A minibinder for the NttA domain of a Pseudomonadota T2SS substrate

An arginine gives this site its character: a positive charge on a helical surface, next to an isoleucine, a serine and several small nonpolar side chains. The target is a T2SS substrate NttA domain-containing protein from Pseudomonadota, possibly just one domain of it, and the binder has 65 residues. Nothing here is measured, since both the structures and the effects on binding come from a predictive model.

Target sequence: MNVFNFGRMAGCLFLTVSIPAMANEVSREDWMNGMATALPAYFCKSDQYFRQCFNVTQIECEEMALSTTRICLAQNKNKLPAKLAMPDDGRQWGTVIGRCAGSAYGVSLHKKAVNSSKCNNADNWK

Starting binder sequence: MELTNKEKKIFIGFLLSKYPNDPEAKEIAEKEEKASDDDTEEIERLLKELEEFMNKVNGDFEPLQ

Co-folded model of the target and the binder:
């Protein structure tokens, strides 16, 4: 009686479900564009070292942080993987770019550095 | 990624800051500080001088793309 339905049900047993778990990948270009937004916003938050310890306005902070981030991204572009495996590649390369951009920021604005006990004590800053 | 002339000047100053006691690095850095942001020809010349210097002191240097 249900032989016809069994034939269609058996045909539906082809396993097509080996969909890999969603790999969280970001292209190099998308990652670099995201970093160019994220690092200046982070550096120039009101409680951050790069905002508080240099005689700059908010706009000057953001402009220098963007410029140094872009320089560091350009310098490292050929070392970046074409696709980044998130979150591990993001954390690793975010550290590389963040340290580069922070160093370039400090060098570029060294004449505007605030010389205070708060700013000169590394324990006060991340 | 296309860097601005200002960013190219920042790049030059940043890399040369790693060689604070090198007379050639100091000379290039002084030229960079005097170069106008609008002087594209001088900035490109200084990038070339930077590349030649960096290749002497750091063989792994990769120039800007």
């Amino acid at each position: 009686m249900n032989v016809f339905n069994f034939g269609r049900m058996a045909g539906c047993l082809f396993l097509t479900v080996s969909i890999p778990a969603m790999a969280n990948e970001v292209s190099r270009e998308d990652w670099m564009n995201g970093m160019a937004t994220a690092l200046p916003a982070y550096f120039c938050k009101s409680d951050q070292y790069f905002r508080q310890c240099f005689n700059v306005t908010q706009i000057e902070c953001e402009e220098m942080a963007l410029s140094t981030t872009r320089i560091c991204l350009a310098q490292n572009k050929n070392k970046l993987p074409a696709k980044l495996a998130m979150p591990d590649d993001g954390r690793q390369w975010g550290t590389v770019i963040g340290r580069c951009a922070g160093s370039a920021y400090g060098v570029s604005l060294h004449k505007k550095a605030v010389n205070s006990s708060k700013c000169n004590n590394a324990d006060n800053w991340k | 990624m296309e860097l601005t002339n200002k960013e190219k000047k920042i790049f030059i100053g940043f890399l040369l800051s790693k060689y604070p006691n090198d007379p050639e690095a100091k000379e290039i850095a002084e030229k960079e500080e005097k170069a106008s942001d609008d002087d594209t020809e001088e900035i490109e010349r200084l990038l070339k001088e930077l590349e030649e210097f960096m290749n002497k002191v750091n063989g792994d240097f990769e120039p800007l793309q």

The arginine is target R70. In the starting design, the initial lead, it forms a salt bridge with binder E7, which also hydrogen-bonds to target S67. The binder's N-terminal loop, M1 to L3, lies against R70 and its neighbors. Along the binder's first helix, I10 and F11 meet target I71, while F14 and S17 reach a second target helix around V107.

The first trial, L64M in the binder's C-terminal loop, is predicted to impair binding. The leucine only grazes target A74, whereas methionine packs against it. That closer contact does not explain the loss, and leucine stays.

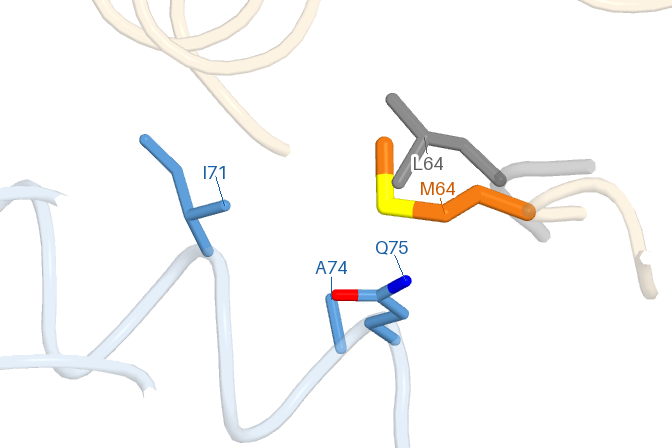
L64M beside target I71, A74 and Q75, with the old side chain in gray, the new one in orange and target residues in blue. Each close-up shows one of several predicted models, with close polar atoms joined by dashes; a bond that most other predictions lack is treated as absent in the text.

Trial 2, E2V, is predicted to be neutral. This loop residue hydrogen-bonds to target R70 through its backbone, which valine does just as glutamate does, so the side chain appears to matter little. The current lead is unchanged.

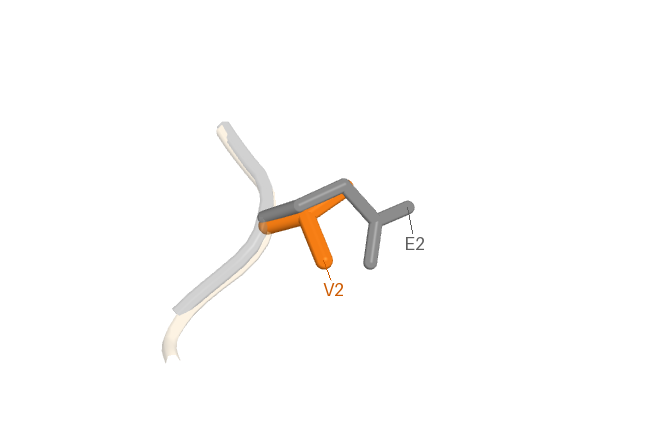
E2V, with no target residue near enough to be drawn.

With L3K in trial 3, predicted affinity falls sharply. Binder L3 rests on target R70, I71 and A74, and with lysine the model cannot place the binder reliably. A positive charge probably suits neither the nonpolar patch nor the arginine beside it. The replacement is dropped.

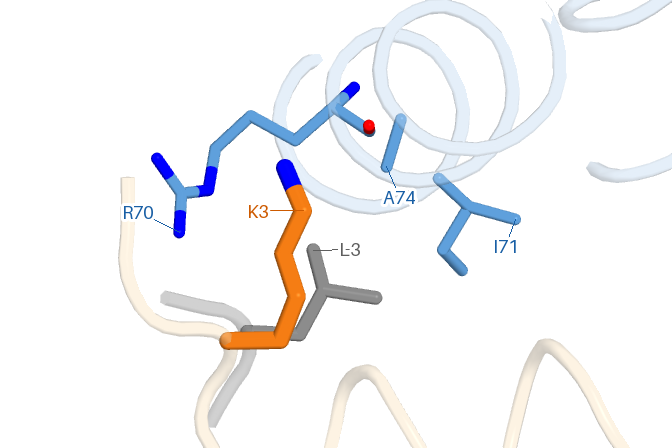
L3K overlaid on the lead's pose, with target R70, I71 and A74.

Trial 4, F11L+F14G, is predicted to destabilize the complex severely and is also dropped. In the current lead, F11 covers target I71 and Q75, and F14 covers S103, A104 and V107. Without the two rings, no dependable binding pose emerges. Lost nonpolar surface is a likely cause, though this trial cannot divide the blame.

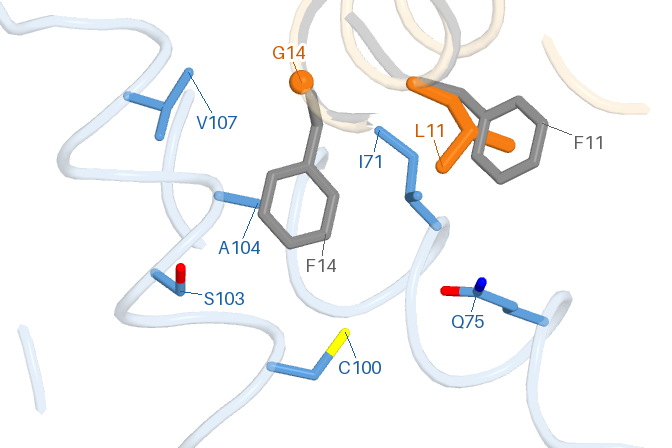
F11L+F14G overlaid on the lead's pose, with target I71, Q75, C100, S103, A104 and V107.

Trial 5 combines F11I+Q65D, and the variant is much less likely to bind, by the model. Isoleucine still touches target I71 but no longer reaches Q75. At the binder's C-terminus, aspartate loses the glutamine's faint contact with target N78, and binder S17 also leaves target V107. The shorter reach at position 11 may be responsible, but the aspartate cannot be ruled out. Neither is kept.

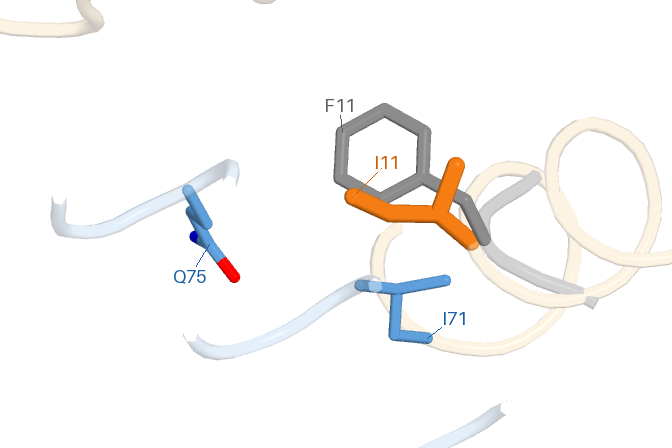
F11I with target I71 and Q75.

A29L, in trial 6, leaves predicted affinity about where it was. The position lies in the binder's second helix, and neither residue makes lasting contact with the target. Alanine stays.

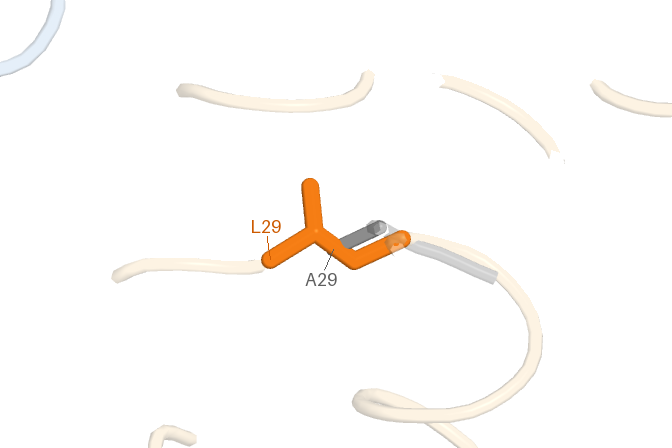
A29L, with no target residue within drawing range.

Trial 7, M1D+E7Q, is predicted to be strongly deleterious, and the current lead stands. Binder M1 lies against target R70 and L73, while E7 supplies the salt bridge. The variant has no reliable pose. Glutamine can hydrogen-bond but lacks the charge, and aspartate is a poor substitute for a nonpolar methionine, so either could contribute.

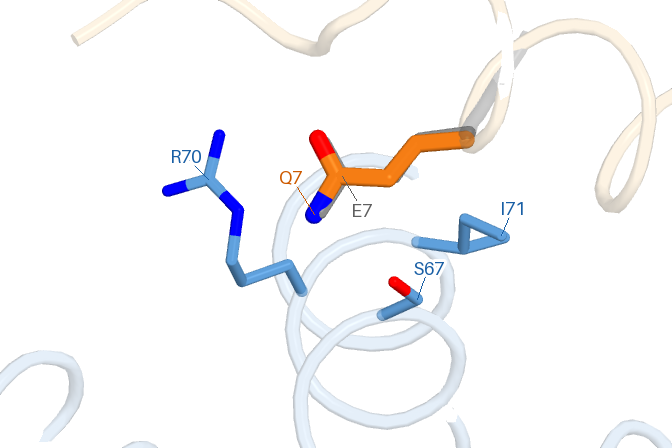
E7Q overlaid on the lead's pose, with target S67, R70 and I71.

In trial 8, E7R+F14L is predicted to impair binding greatly. The first replacement puts a positive charge opposite target R70, and the second removes the ring that lies on S103, A104 and V107. The model finds no convincing arrangement. Charge repulsion is plausible but is not tested separately, and both replacements are discarded.

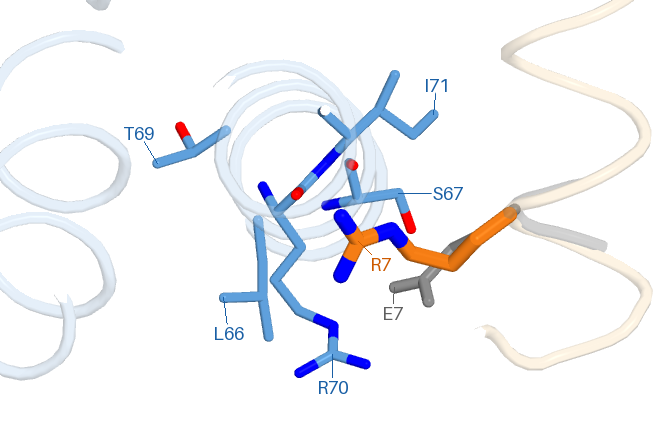
E7R overlaid on the lead's pose, with target L66, S67, T69, R70 and I71.

Trial 9 makes E7L alone, and predicted affinity falls steeply. Leucine could in principle pack against target I71, as glutamate does, but it can neither pair with R70 nor hydrogen-bond to S67. The pose becomes uncertain, suggesting that these polar interactions anchor the binder. Glutamate is retained.

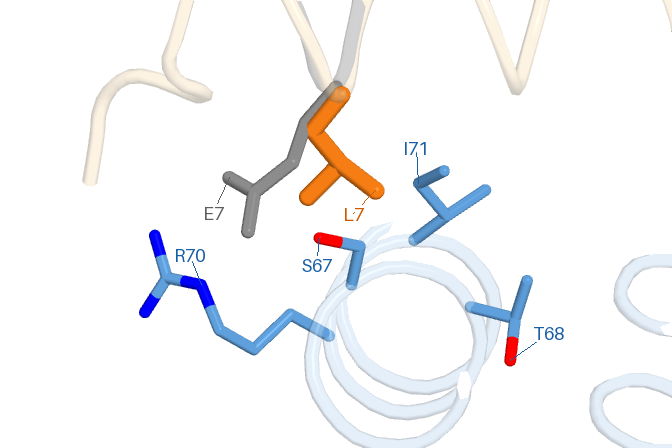
E7L overlaid on the lead's pose, with target S67, T68, R70 and I71.

E7D, in trial 10, is predicted to be neutral. Aspartate keeps the salt bridge to target R70 and the hydrogen bond to S67, although it no longer packs on R70 or I71. Elsewhere, binder M1 gains contact with target M32 and A36, while the E2 backbone bond and the S17 contact disappear. Set beside E7L, this suggests that the carboxylate matters more than side-chain length. The current lead keeps E7.

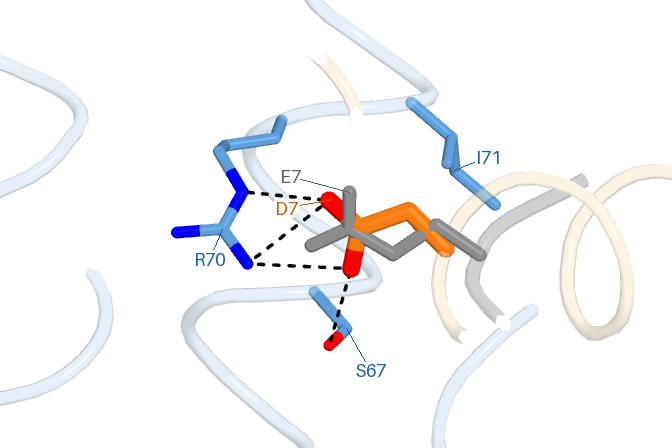
E7D with target S67, R70 and I71.

Trial 11, F14G by itself, is predicted to destabilize the complex greatly and is not kept. Where the ring spans target S103, A104 and V107, glycine scarcely reaches V107, and binder S17 loses that valine too. Small target side chains seem to leave room that a bulky group must fill, and glycine may also loosen the binder's helix. This replacement could be enough to account for trial 4.

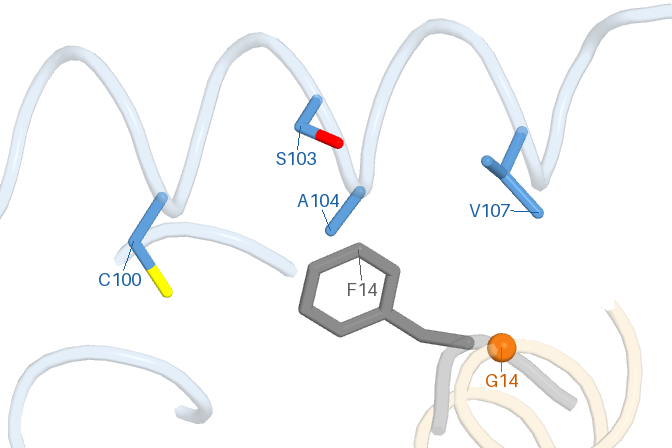
F14G with target C100, S103, A104 and V107.

Trial 12, L15Q, is predicted to improve binding. This leucine in the first helix only brushes target Q75, whereas glutamine hydrogen-bonds to it. An amide can both donate and accept hydrogen bonds, which probably makes it a better partner at this polar edge. The variant becomes the current lead.

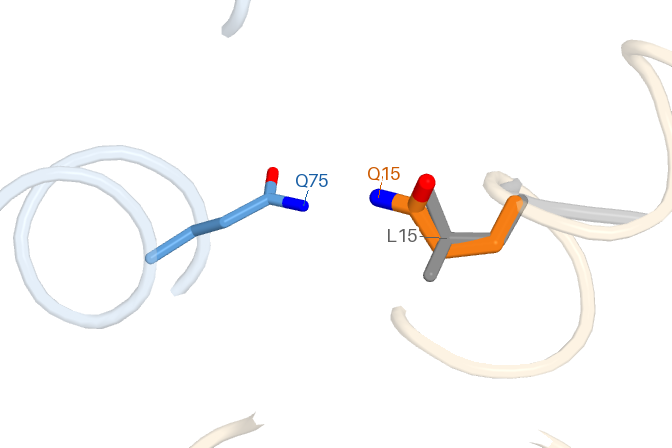
L15Q with target Q75.

With P63G+L64I in trial 13, predicted affinity rises above that of the L15Q design. Binder P63 has no steady contact, but glycine lightly touches target A74 and Q75, and isoleucine packs on both where leucine only skims them. The hydrogen bond from binder Q15 to Q75 is lost. A more flexible loop may let the branched side chain settle closer, though neither replacement can be credited alone. Both join L15Q in the current lead.

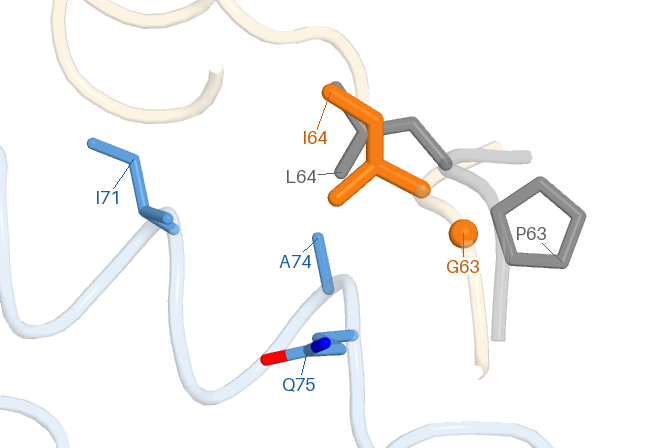
P63G+L64I with target I71, A74 and Q75.

Trial 14, N21D, has little effect on predicted binding. The residue sits in the loop after the binder's first helix and has no stable target contact in either form. The added charge is not adopted.

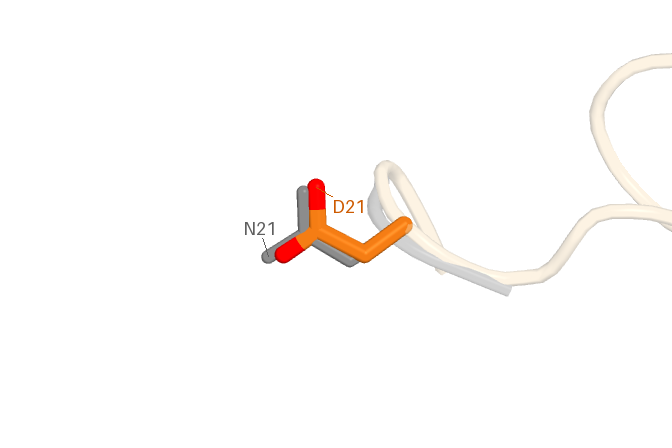
N21D, with no target residue close enough to appear.

G13L, in trial 15, is predicted to be neutral. Glycine in the first helix makes no steady contact, while leucine reaches target V107. Binder F14 already lies on that valine, so further cover may add little. The current lead is unchanged.

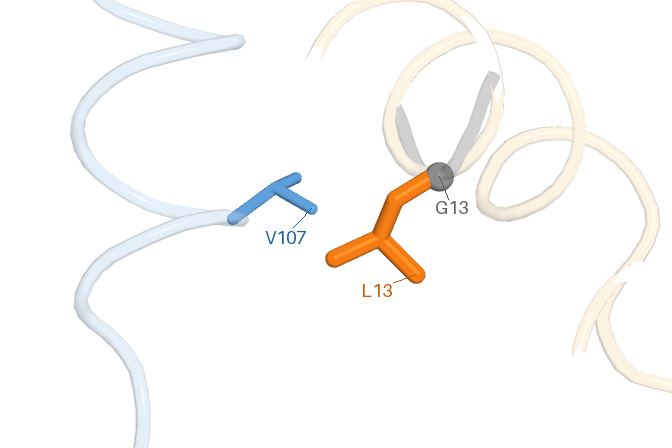
G13L with target V107.

Trial 16, E7I+F14M, makes the design far less likely to bind, by the model. Isoleucine cannot form the bonds to target S67 and R70, and methionine puts a flexible chain in place of the ring on S103, A104 and V107. No trustworthy pose results. This agrees with E7L but leaves the effect of methionine alone unknown. Neither replacement is carried forward.

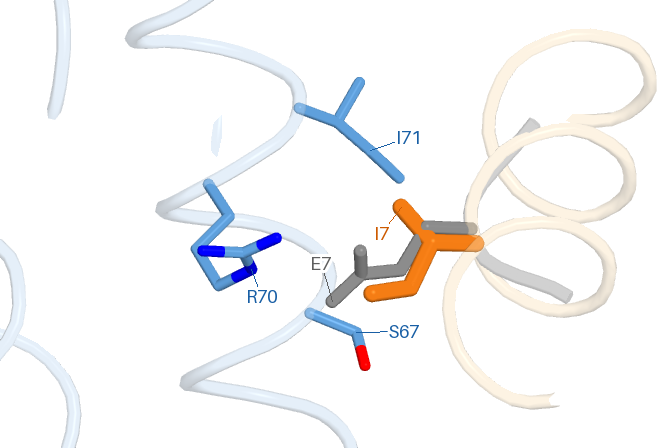
E7I overlaid on the lead's pose, with target S67, R70 and I71.

In trial 17, L3E+I10Q is predicted to be severely deleterious and is set aside. Binder L3 covers target R70, I71 and A74, and binder I10 covers target M64 and I71. With both made polar, the model cannot settle on a pose. Even an acid near R70 evidently does not make up for the combined change, probably because I71 loses two nonpolar partners.

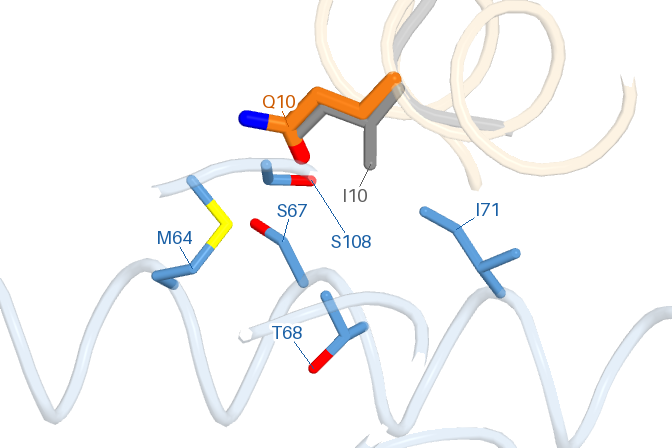
I10Q overlaid on the lead's pose, with target M64, S67, T68, I71 and S108.

Trial 18, E62Q in the C-terminal loop, leaves predicted affinity essentially unchanged. Both residues hydrogen-bond to target Q75 through the backbone, and glutamine adds packing on K79 to no evident benefit. Glutamate stays.

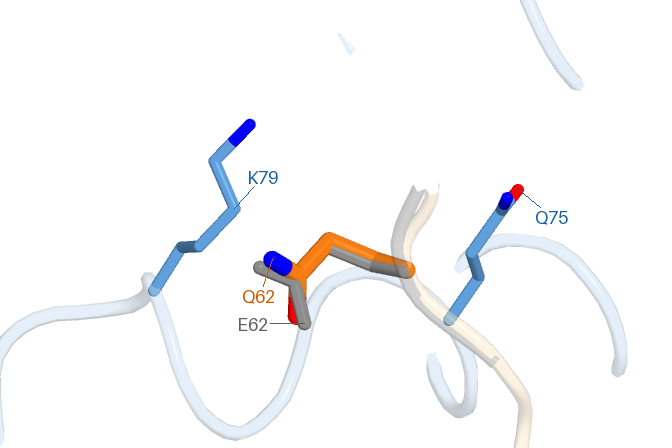
E62Q with target Q75 and K79.

The best design overall is the lead from trial 13, carrying L15Q+P63G+L64I. It is predicted to bind better than the starting design, and its interface is modelled with confidence.

Final binder sequence: MELTNKEKKIFIGFQLSKYPNDPEAKEIAEKEEKASDDDTEEIERLLKELEEFMNKVNGDFEGIQ

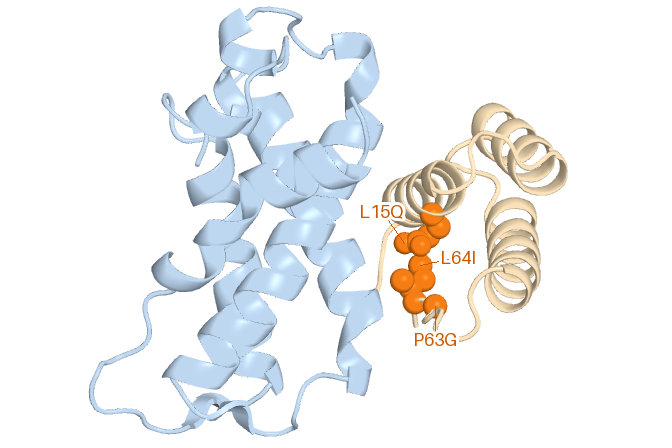
The final complex, with the target in pale blue, the binder in pale orange and side chains that differ from the start as orange spheres.

For this target, the predictions favor an acid at binder position 7, either glutamate or aspartate, paired with target R70 and S67. They favor a nonpolar side chain at position 3 and a bulky one at position 14, where phenylalanine covers target S103, A104 and V107. Binder M1, I10 and F11 complete the nonpolar face and seem worth keeping, although each is changed only alongside another residue. Binder positions 2 and 62 contribute backbone hydrogen bonds and tolerate the side chains tried.

The predicted gains lie around target A74 and Q75, from glutamine at binder position 15 and then glycine and isoleucine together at 63 and 64. The model disfavors losing the acid at position 7, placing lysine at 3 or emptying position 14. It also gives no reward for added contact as such, as methionine at binder position 64 and leucine at 13 show.